Engineer: This site on the copper binding protein CusF, from Alphaproteobacteria, is mostly beta strand, with greasy side chains lying among lysines and polar groups. A nanobody has to cover the former while finding partners for the latter. Both chains are numbered sequentially, without an antibody numbering scheme.

The target is MKKILPAILLAIATAGASQPAFAHGATQPKHGGIVSMSGETLFELVNAPTGIQLFVVDDDEPVVATAMTAKLSLDAGGKTQNIMLKPAAGNRFDGPVLKLKPGAKLGVLVIDKTSQAHLGTTFIIK

The starting nanobody is QVQLQESGGGLVQAGGSLRLSCAASGSKLPIDVMGWYRQAPGKQREFVAISIDSDTDYAGSVKGRFTISRDNAKNTVYLQMNSLEPEDTAVYYCNVFEGLRQYWGQGTQVTVSA

The predicted pose of the binder on its target:
């Protein structure tokens, strides 16, 4: 049985009104990045000097990165660059060093190789 | 709507080779992710290979024997299967993403006899 991905939600790092404890910062980043929530899946993106890091939590459970394939899409200037992220320890996926301009859109697609479920979101760089 | 047509399956002796093809038509957007899954009788569908542009990944059981490739001009993904074993017997399904929309082919049978 495939899970149908919900519509891509653009999560703003600022408040969502529906969750009292977390509404003020929408969702607090655990790793100093920006957060996007899509359905029950929380994505955190860190643009570290050593490279992009993506952390994924599904239904309050950190995913097992090695059981998944993760793709990052960068759309700048009308051209799309797709990057396969490398699974790392725990729920982290690692990518290359990227120069991200304000307003850049980053798409995320994560595919669970075992269950065939897929999860996705879009980040907008500030 | 994206439509997928697999071909290239069939009966082959162990140690032999097959090349599967999957052509996507009807796409309005780039097809960024293309891959292969398989399902043996009585088992759950399992991952075989995936291609994102020039990057690829494989299930451990096929690494070194199978090669995924793609022709973006034709929206076609291929699976070259070498050194086939009876355990590779399954229906092979093409899988693609147009953005976040997922599409599956109807499958092509691969049978590997001892």
């Amino acid at each position: 049985m495939k899970k149908i991905l919900p519509a891509i939600l653009l999560a703003i790092a600022t408040a969502g009104a529906s969750q009292p404890a977390f509404a003020h910062g929408a969702t607090q980043p655990k790793h100093g990045g920006i957060v996007s929530m899509s359905g029950e899946t929380l994505f955190e993106l860190v643009n570290a000097p050593t490279g992009i890091q993506l952390f994924v939590v599904d239904d309050d459970e950190p995913v097992v990165a090695t059981a998944m394939t993760a793709k990052l899409s960068l759309d700048a200037g009308g051209k799309t660059q797709n990057i396969m992220l490398k699974p790392a320890a725990g729920n982290r996926f690692d990518g290359p060093v990227l120069k991200l301009k304000p307003g850049a859109k980053l798409g995320v697609l994560v595919i669970d190789k075992t269950s065939q479920a897929h999860l996705g979101t879009t980040f907008i760089i500030k | 709507q994206v439509q997928l047509q697999e071909s290239g399956g069939g009966l082959v002796q162990a140690g032999g080779s097959l090349r599967l093809s999957c052509a996507a038509s009807g796409s309005k957007l780039p097809i960024d992710v293309m891959g292969w899954y398989r399902q043996a009788p009585g088992k759950q569908r399992e991952f075989v290979a995936i291609s994102i542009d020039s990057d690829t990944d494989y299930a451990g059981s096929v690494k070194g024997r199978f090669t995924i490739s793609r022709d973006n001009a034709k929206n076609t993904v291929y699976l070259q299967m070498n050194s086939l074993e009876p355990e590779d017997t399954a229906v092979y399904y093409c899988n693609v993403f147009e953005g976040l929309r997922q599409y599956w082919g109807q499958g092509t049978q691969v049978t590997v006899s001892a």

How do they meet?

Analyst: Every structure and outcome here is a computational prediction, and none comes from an assay. In CDR1, binder D32 pairs with target K71. CDR2 lies across target T69, K71, N82 and M84 and reaches K113. CDR3 covers target L109, I111 and H118, while the framework touches K113 and Q116.

Engineer: What happens with F to Y at position 97 and L to M at position 100, both in CDR3?

Analyst: The pair is predicted to boost binding greatly, and this mutant becomes the working design. Y97 rests against target L109, I111 and H118, as F97 does. M100 keeps the leucine's contact with target L109, gives up L5, reaches G120 and hydrogen bonds through its backbone to H118. That bond may help anchor the loop, but the mutations arrive together, so neither can take the credit.

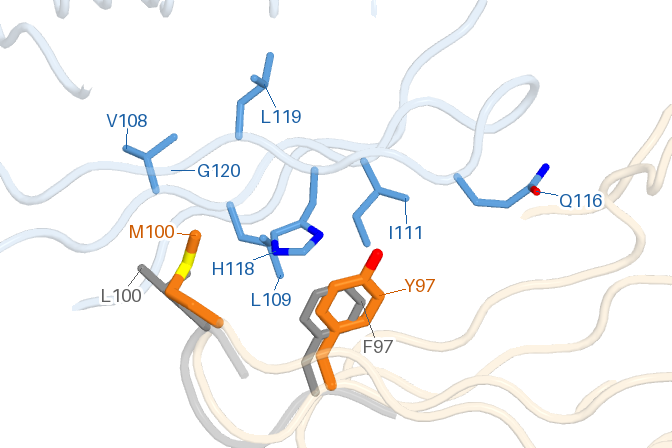
F to Y at position 97 and L to M at position 100, with old side chains gray, new ones orange and target residues, including L109, I111, H118 and G120, blue. Here and below, any dashes link polar atoms that lie close in one sampled model; a bond that most other predictions lack is treated as absent in the text.

Engineer: In CDR2, what about D to E at position 53 with D to Y at position 57?

Analyst: That mutant ranks far worse. In the working design, binder D53 hydrogen bonds to target N82, while D57 touches M84 and forms a salt bridge with K113. Glutamate lengthens one side chain and tyrosine removes the other's charge. Either could hurt, and the mutant has no reliable placement to tell us which.

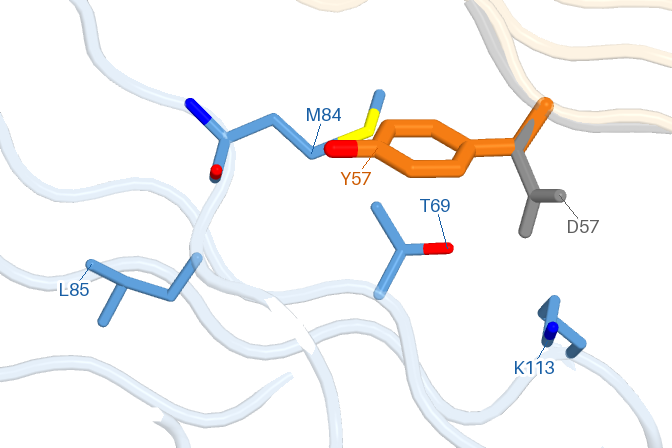
D to Y at position 57, overlaid on the working design's pose near target T69, M84 and K113.

Engineer: And I to T at position 50 with D to Q at position 53?

Analyst: Predicted affinity decreases sharply. Binder I50 normally leans on target T69, and threonine offers less nonpolar surface. Glutamine can still hydrogen bond, but it is neutral and longer than the aspartate that meets target N82. With the binding mode unresolved, both explanations remain guesses.

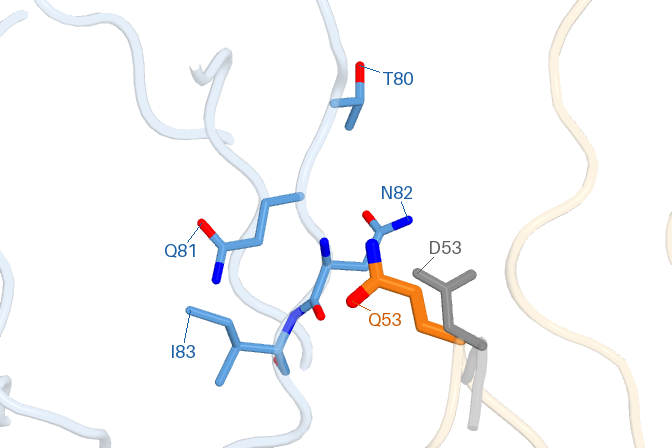
D to Q at position 53, superimposed on the working design's pose beside target T80, N82 and I83.

Engineer: How does V to L at position 33, in CDR1, fare alongside I to V at position 52, in CDR2?

Analyst: It ranks worse, so the working design stays. Binder V33 touches target K71, whereas L33 touches I111 instead. V52 keeps the isoleucine's contacts with target K71 and M84 and adds N82, but neighboring binder D53 loses its hydrogen bond to N82. Swapping one aliphatic residue for another seems able to disturb the polar contacts nearby.

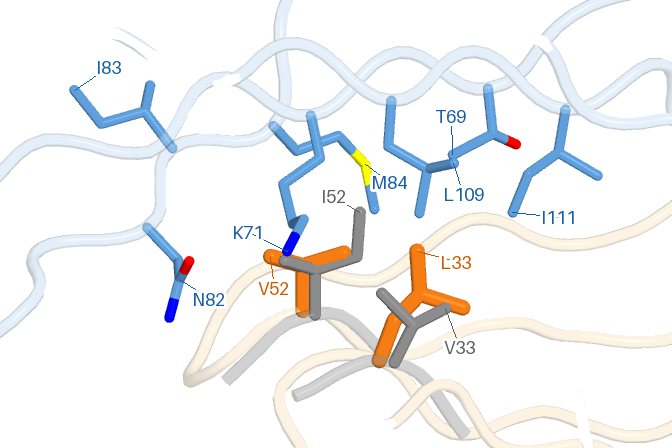
V to L at position 33 and I to V at position 52, with target K71, N82, M84 and I111.

Engineer: What does Y to V at position 97 do?

Analyst: It is predicted to diminish binding greatly. The tyrosine ring spans target L109, I111 and H118, while the valine mutant cannot be placed with any certainty. Valine is hydrophobic, but probably too short to cover that patch.

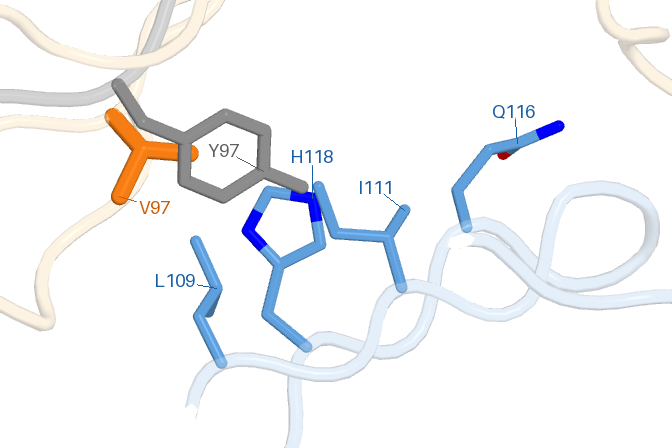
V in place of Y at position 97, with target L109, I111 and H118.

Engineer: How about I to M at position 52?

Analyst: The calculation strongly disfavors it. Binder I52 nestles against target K71 and M84, and methionine yields no dependable model of the complex. The two are similar in volume, so the compact, branched shape of isoleucine may matter more than greasiness alone.

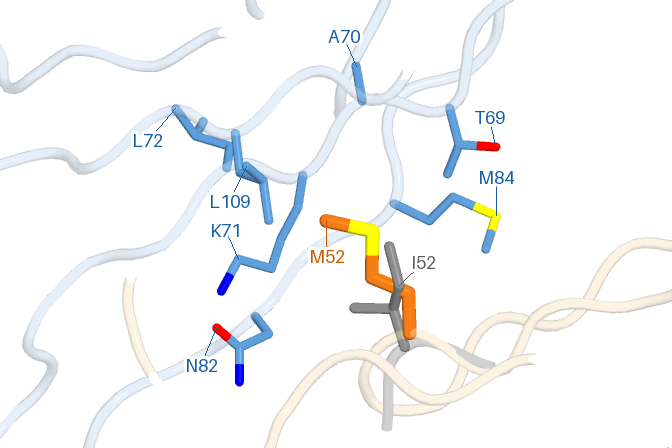
I to M at position 52, laid onto the working design's pose near target K71, N82 and M84.

Engineer: Suppose we combine I to V at position 52 with Y to G at position 97.

Analyst: The combination ranks far worse, and its orientation is uncertain. It trims the side chain against target K71 and M84 and removes the ring over L109, I111 and H118. Given the result with valine at binder position 97, I suspect the missing ring, but this mutant cannot separate the two.

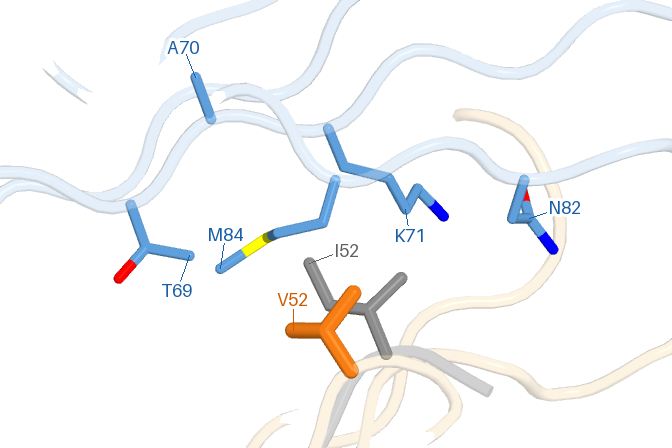
I to V at position 52, with target T69, K71, N82 and M84.

Engineer: What comes of D to Y at position 55, in CDR2?

Analyst: Predicted affinity falls steeply. Binder D55 lies against target M84 and hydrogen bonds to its backbone. A backbone partner has little freedom to adjust, so a bulky ring may be unable to stand in for the short carboxylate. The mutant's own contacts cannot be read reliably.

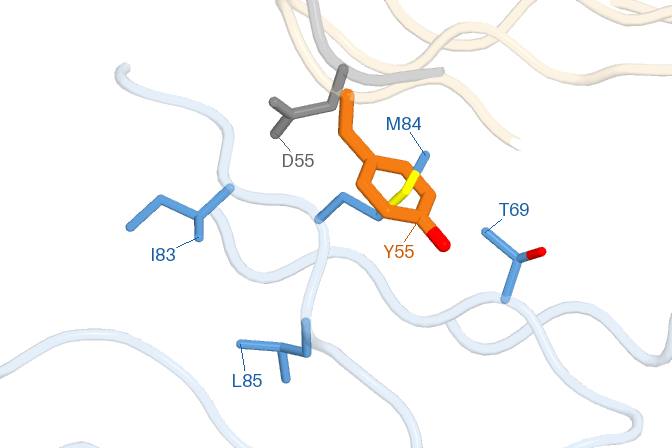
D to Y at position 55, overlaid on the working design's pose beside target I83, M84 and L85.

Engineer: And D to E at position 32, in CDR1?

Analyst: This mutation is heavily disfavored by the calculation. Binder D32 makes both a salt bridge to target K71 and a hydrogen bond to N82. Glutamate keeps the charge, yet no convincing complex emerges. Its extra methylene plausibly puts the carboxylate out of position for serving both partners.

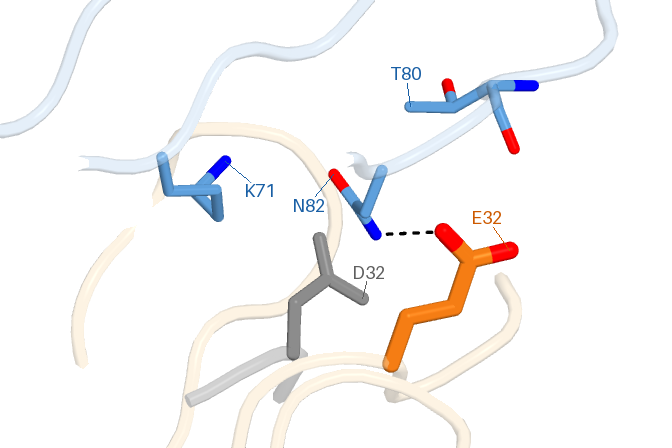
D to E at position 32, with target K71, T80 and N82.

Engineer: What if D to E at position 32 comes with V to A at position 33?

Analyst: That also ranks far worse than the working design, again without a settled binding mode. Alanine shrinks the binder side chain that touches target K71, and any room it frees does not rescue the glutamate. Since E32 alone already causes a large predicted loss, we learn little about A33.

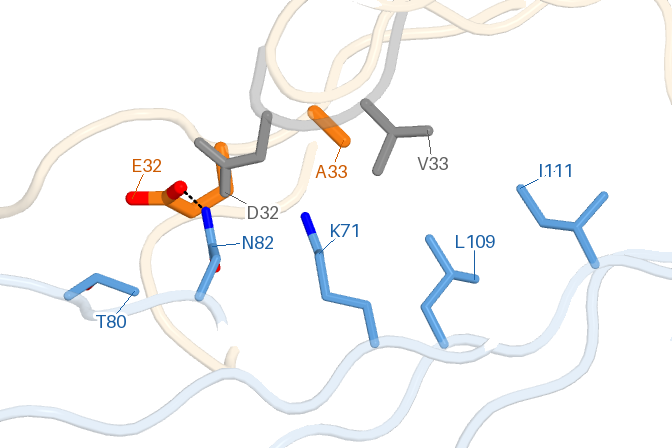
D to E at position 32 and V to A at position 33, with target K71, N82, L109 and I111.

Engineer: What about D to Y at position 57 by itself?

Analyst: It is predicted to diminish binding substantially. The nanobody shifts, and Y57 lies against target T69 and K113, without the aspartate's salt bridge or M84 contact. Binder I50 loses target T69, binder Y37 loses Q116, and binder F47 moves from K113 to Q116. New contacts, from binder L29 to target T80 and binder D32 to target K71, do not compensate. I infer that the charge pair helps hold the nanobody in register.

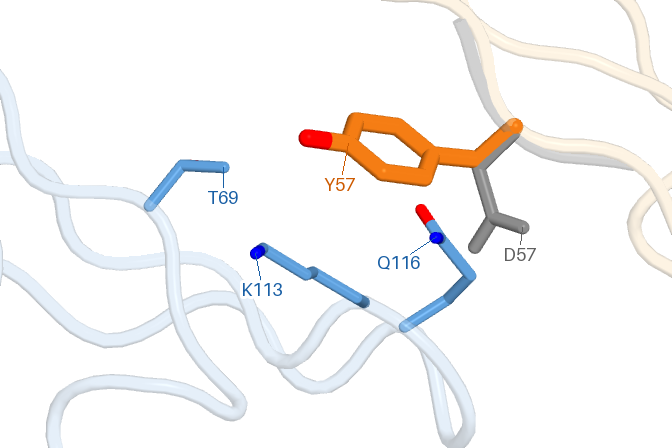
D to Y at position 57, with the old binder laid onto the new pose near target T69, K113 and Q116.

Engineer: In CDR3, how does G to A at position 99 fare?

Analyst: It ranks far worse, and the model cannot settle on a placement. Binder G99 only grazes target L109, so the contacts do not explain the loss. Glycine permits backbone angles that are costly for alanine, and the loop may need them.

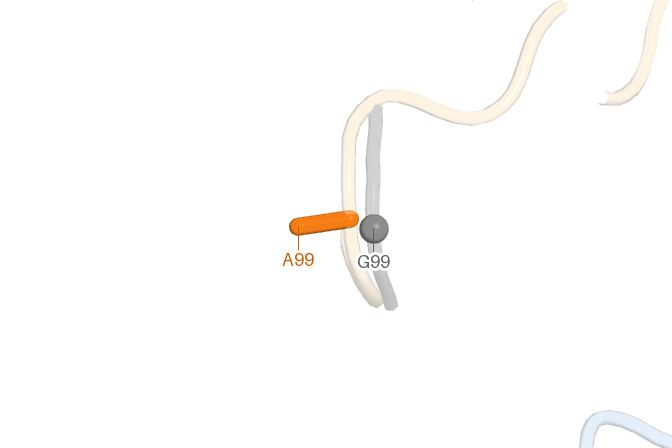
G to A at position 99, superimposed on the working design's pose, with no target residue close enough to be drawn.

Engineer: And M to Y at position 100?

Analyst: Predicted affinity increases, and this mutant becomes the working design. Y100 keeps the methionine's contacts with target L109 and G120 and its backbone hydrogen bond to H118. It also lies against target V108 and hydrogen bonds to the backbone of V108 and T121. Target G120 has no side chain, which probably leaves room for a flat ring to deliver its hydroxyl to those backbone groups.

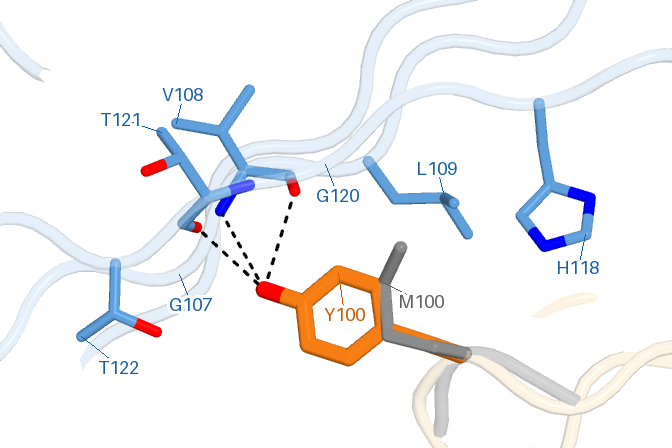
M to Y at position 100, with target V108, L109, H118, G120 and T121.

Engineer: What does Y to W at position 97 do?

Analyst: The calculation disfavors it by a wide margin. Tryptophan is still aromatic, but it gives no trustworthy fit where tyrosine covers target L109, I111 and H118. Taken with the valine result, this suggests a space sized for a single six-membered ring.

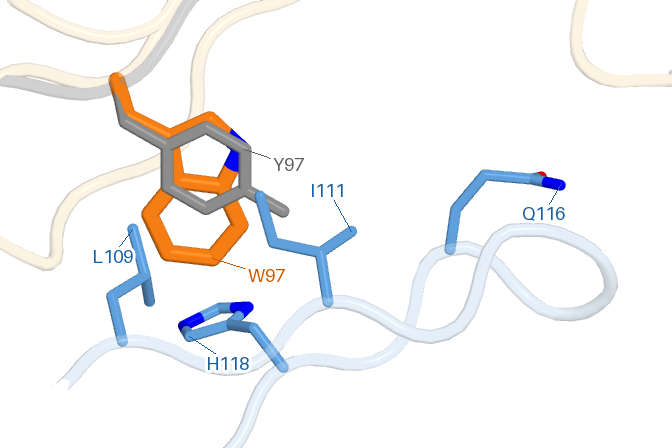
Y to W at position 97, overlaid on the working design's pose near target L109, I111 and H118.

Engineer: How about D to H at position 32?

Analyst: Predicted affinity decreases greatly, and the arrangement becomes uncertain. Histidine is bulkier and has no negative charge, so it cannot reproduce the salt bridge to target K71, even if it could hydrogen bond to N82. Together with the glutamate result, that points to a need for both charge and short reach.

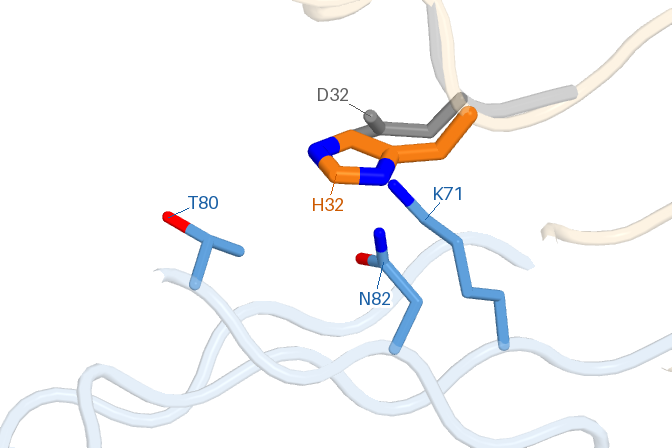
D to H at position 32, laid onto the working design's pose beside target K71, T80 and N82.

Engineer: And Y to R at position 100?

Analyst: Arginine ranks far worse, with no reliable docking arrangement. The tyrosine covers target V108, L109 and G120 while bonding to the target backbone. Arginine can donate hydrogen bonds too, but it may pay heavily for bringing a charge onto a surface that accommodates leucine, methionine and tyrosine.

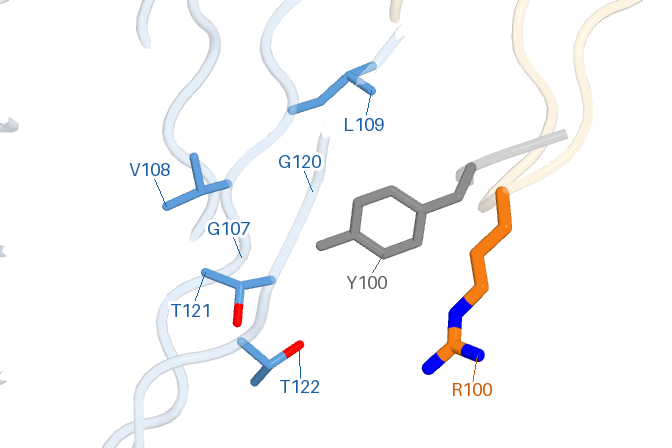
Y to R at position 100, superimposed on the working design's pose near target V108, L109, G120 and T121.

Engineer: What happens with I to S at position 52?

Analyst: Serine is predicted to diminish binding severely, and the model loses a clear orientation. A small polar side chain probably cannot replace isoleucine against target M84 and the hydrocarbon stem of K71.

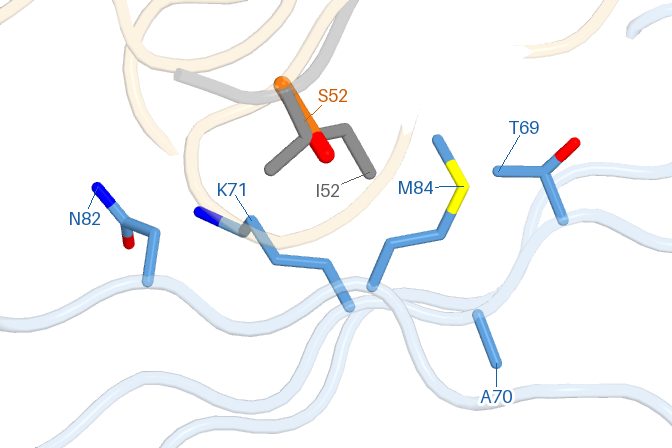
I to S at position 52, overlaid on the working design's pose with target K71, N82 and M84.

Engineer: What about D to Y at position 53 with D to W at position 57?

Analyst: The pair is strongly disfavored by the calculation. Large rings replace the aspartates that bond to target N82 and K113, and the complex is too uncertain to inspect. Losing the salt bridge fits the earlier result at binder position 57, though the share due to Y53 is unknown.

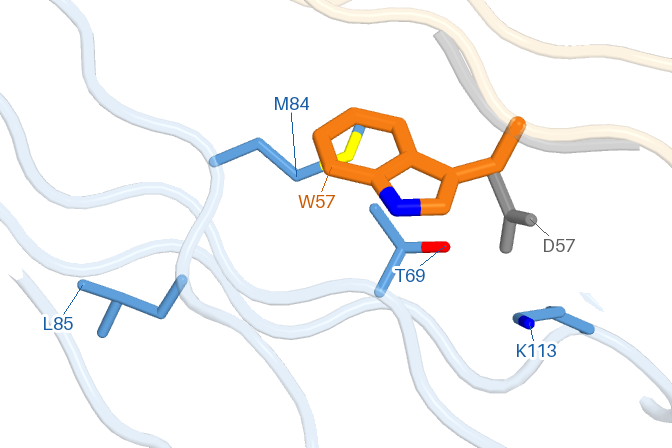
D to W at position 57, laid onto the working design's pose near target T69, M84 and K113.

Engineer: Which design comes out best overall?

Analyst: The one that differs from the start by F to Y at position 97 and L to Y at position 100. It ranks far better than the starting nanobody, and its interface is predicted with confidence.

Its sequence is QVQLQESGGGLVQAGGSLRLSCAASGSKLPIDVMGWYRQAPGKQREFVAISIDSDTDYAGSVKGRFTISRDNAKNTVYLQMNSLEPEDTAVYYCNVYEGYRQYWGQGTQVTVSA

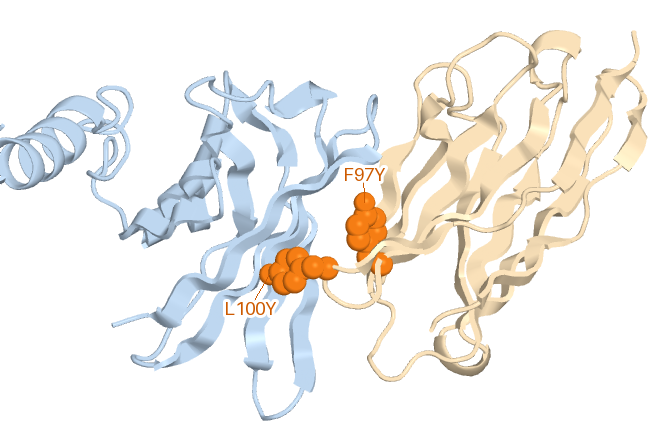
The whole final complex, with the target pale blue, the binder pale orange and the side chains that differ from the start as orange spheres.

Engineer: So what does this target want from a binder?

Analyst: In CDR3, the predictions favor a single aromatic ring at position 97 over target L109, I111 and H118, though tyrosine's advantage over phenylalanine is not isolated. They favor glycine at position 99 and tyrosine at position 100, where it combines nonpolar contact with hydrogen bonds to the target backbone.

Elsewhere they favor short acidic side chains: binder D32 for target K71 and N82, binder D55 for the backbone of target M84, and binder D57 for target K113. Binder I52 supplies a branched hydrophobic contact with target K71 and M84. Keeping binder V33, I50 and D53 also looks sensible, although they change only in paired mutations.

The predictions argue against lengthening binder D32, replacing the interface aspartates with rings, putting a much smaller or larger side chain at position 97, making position 52 polar or unbranched, and placing arginine at position 100.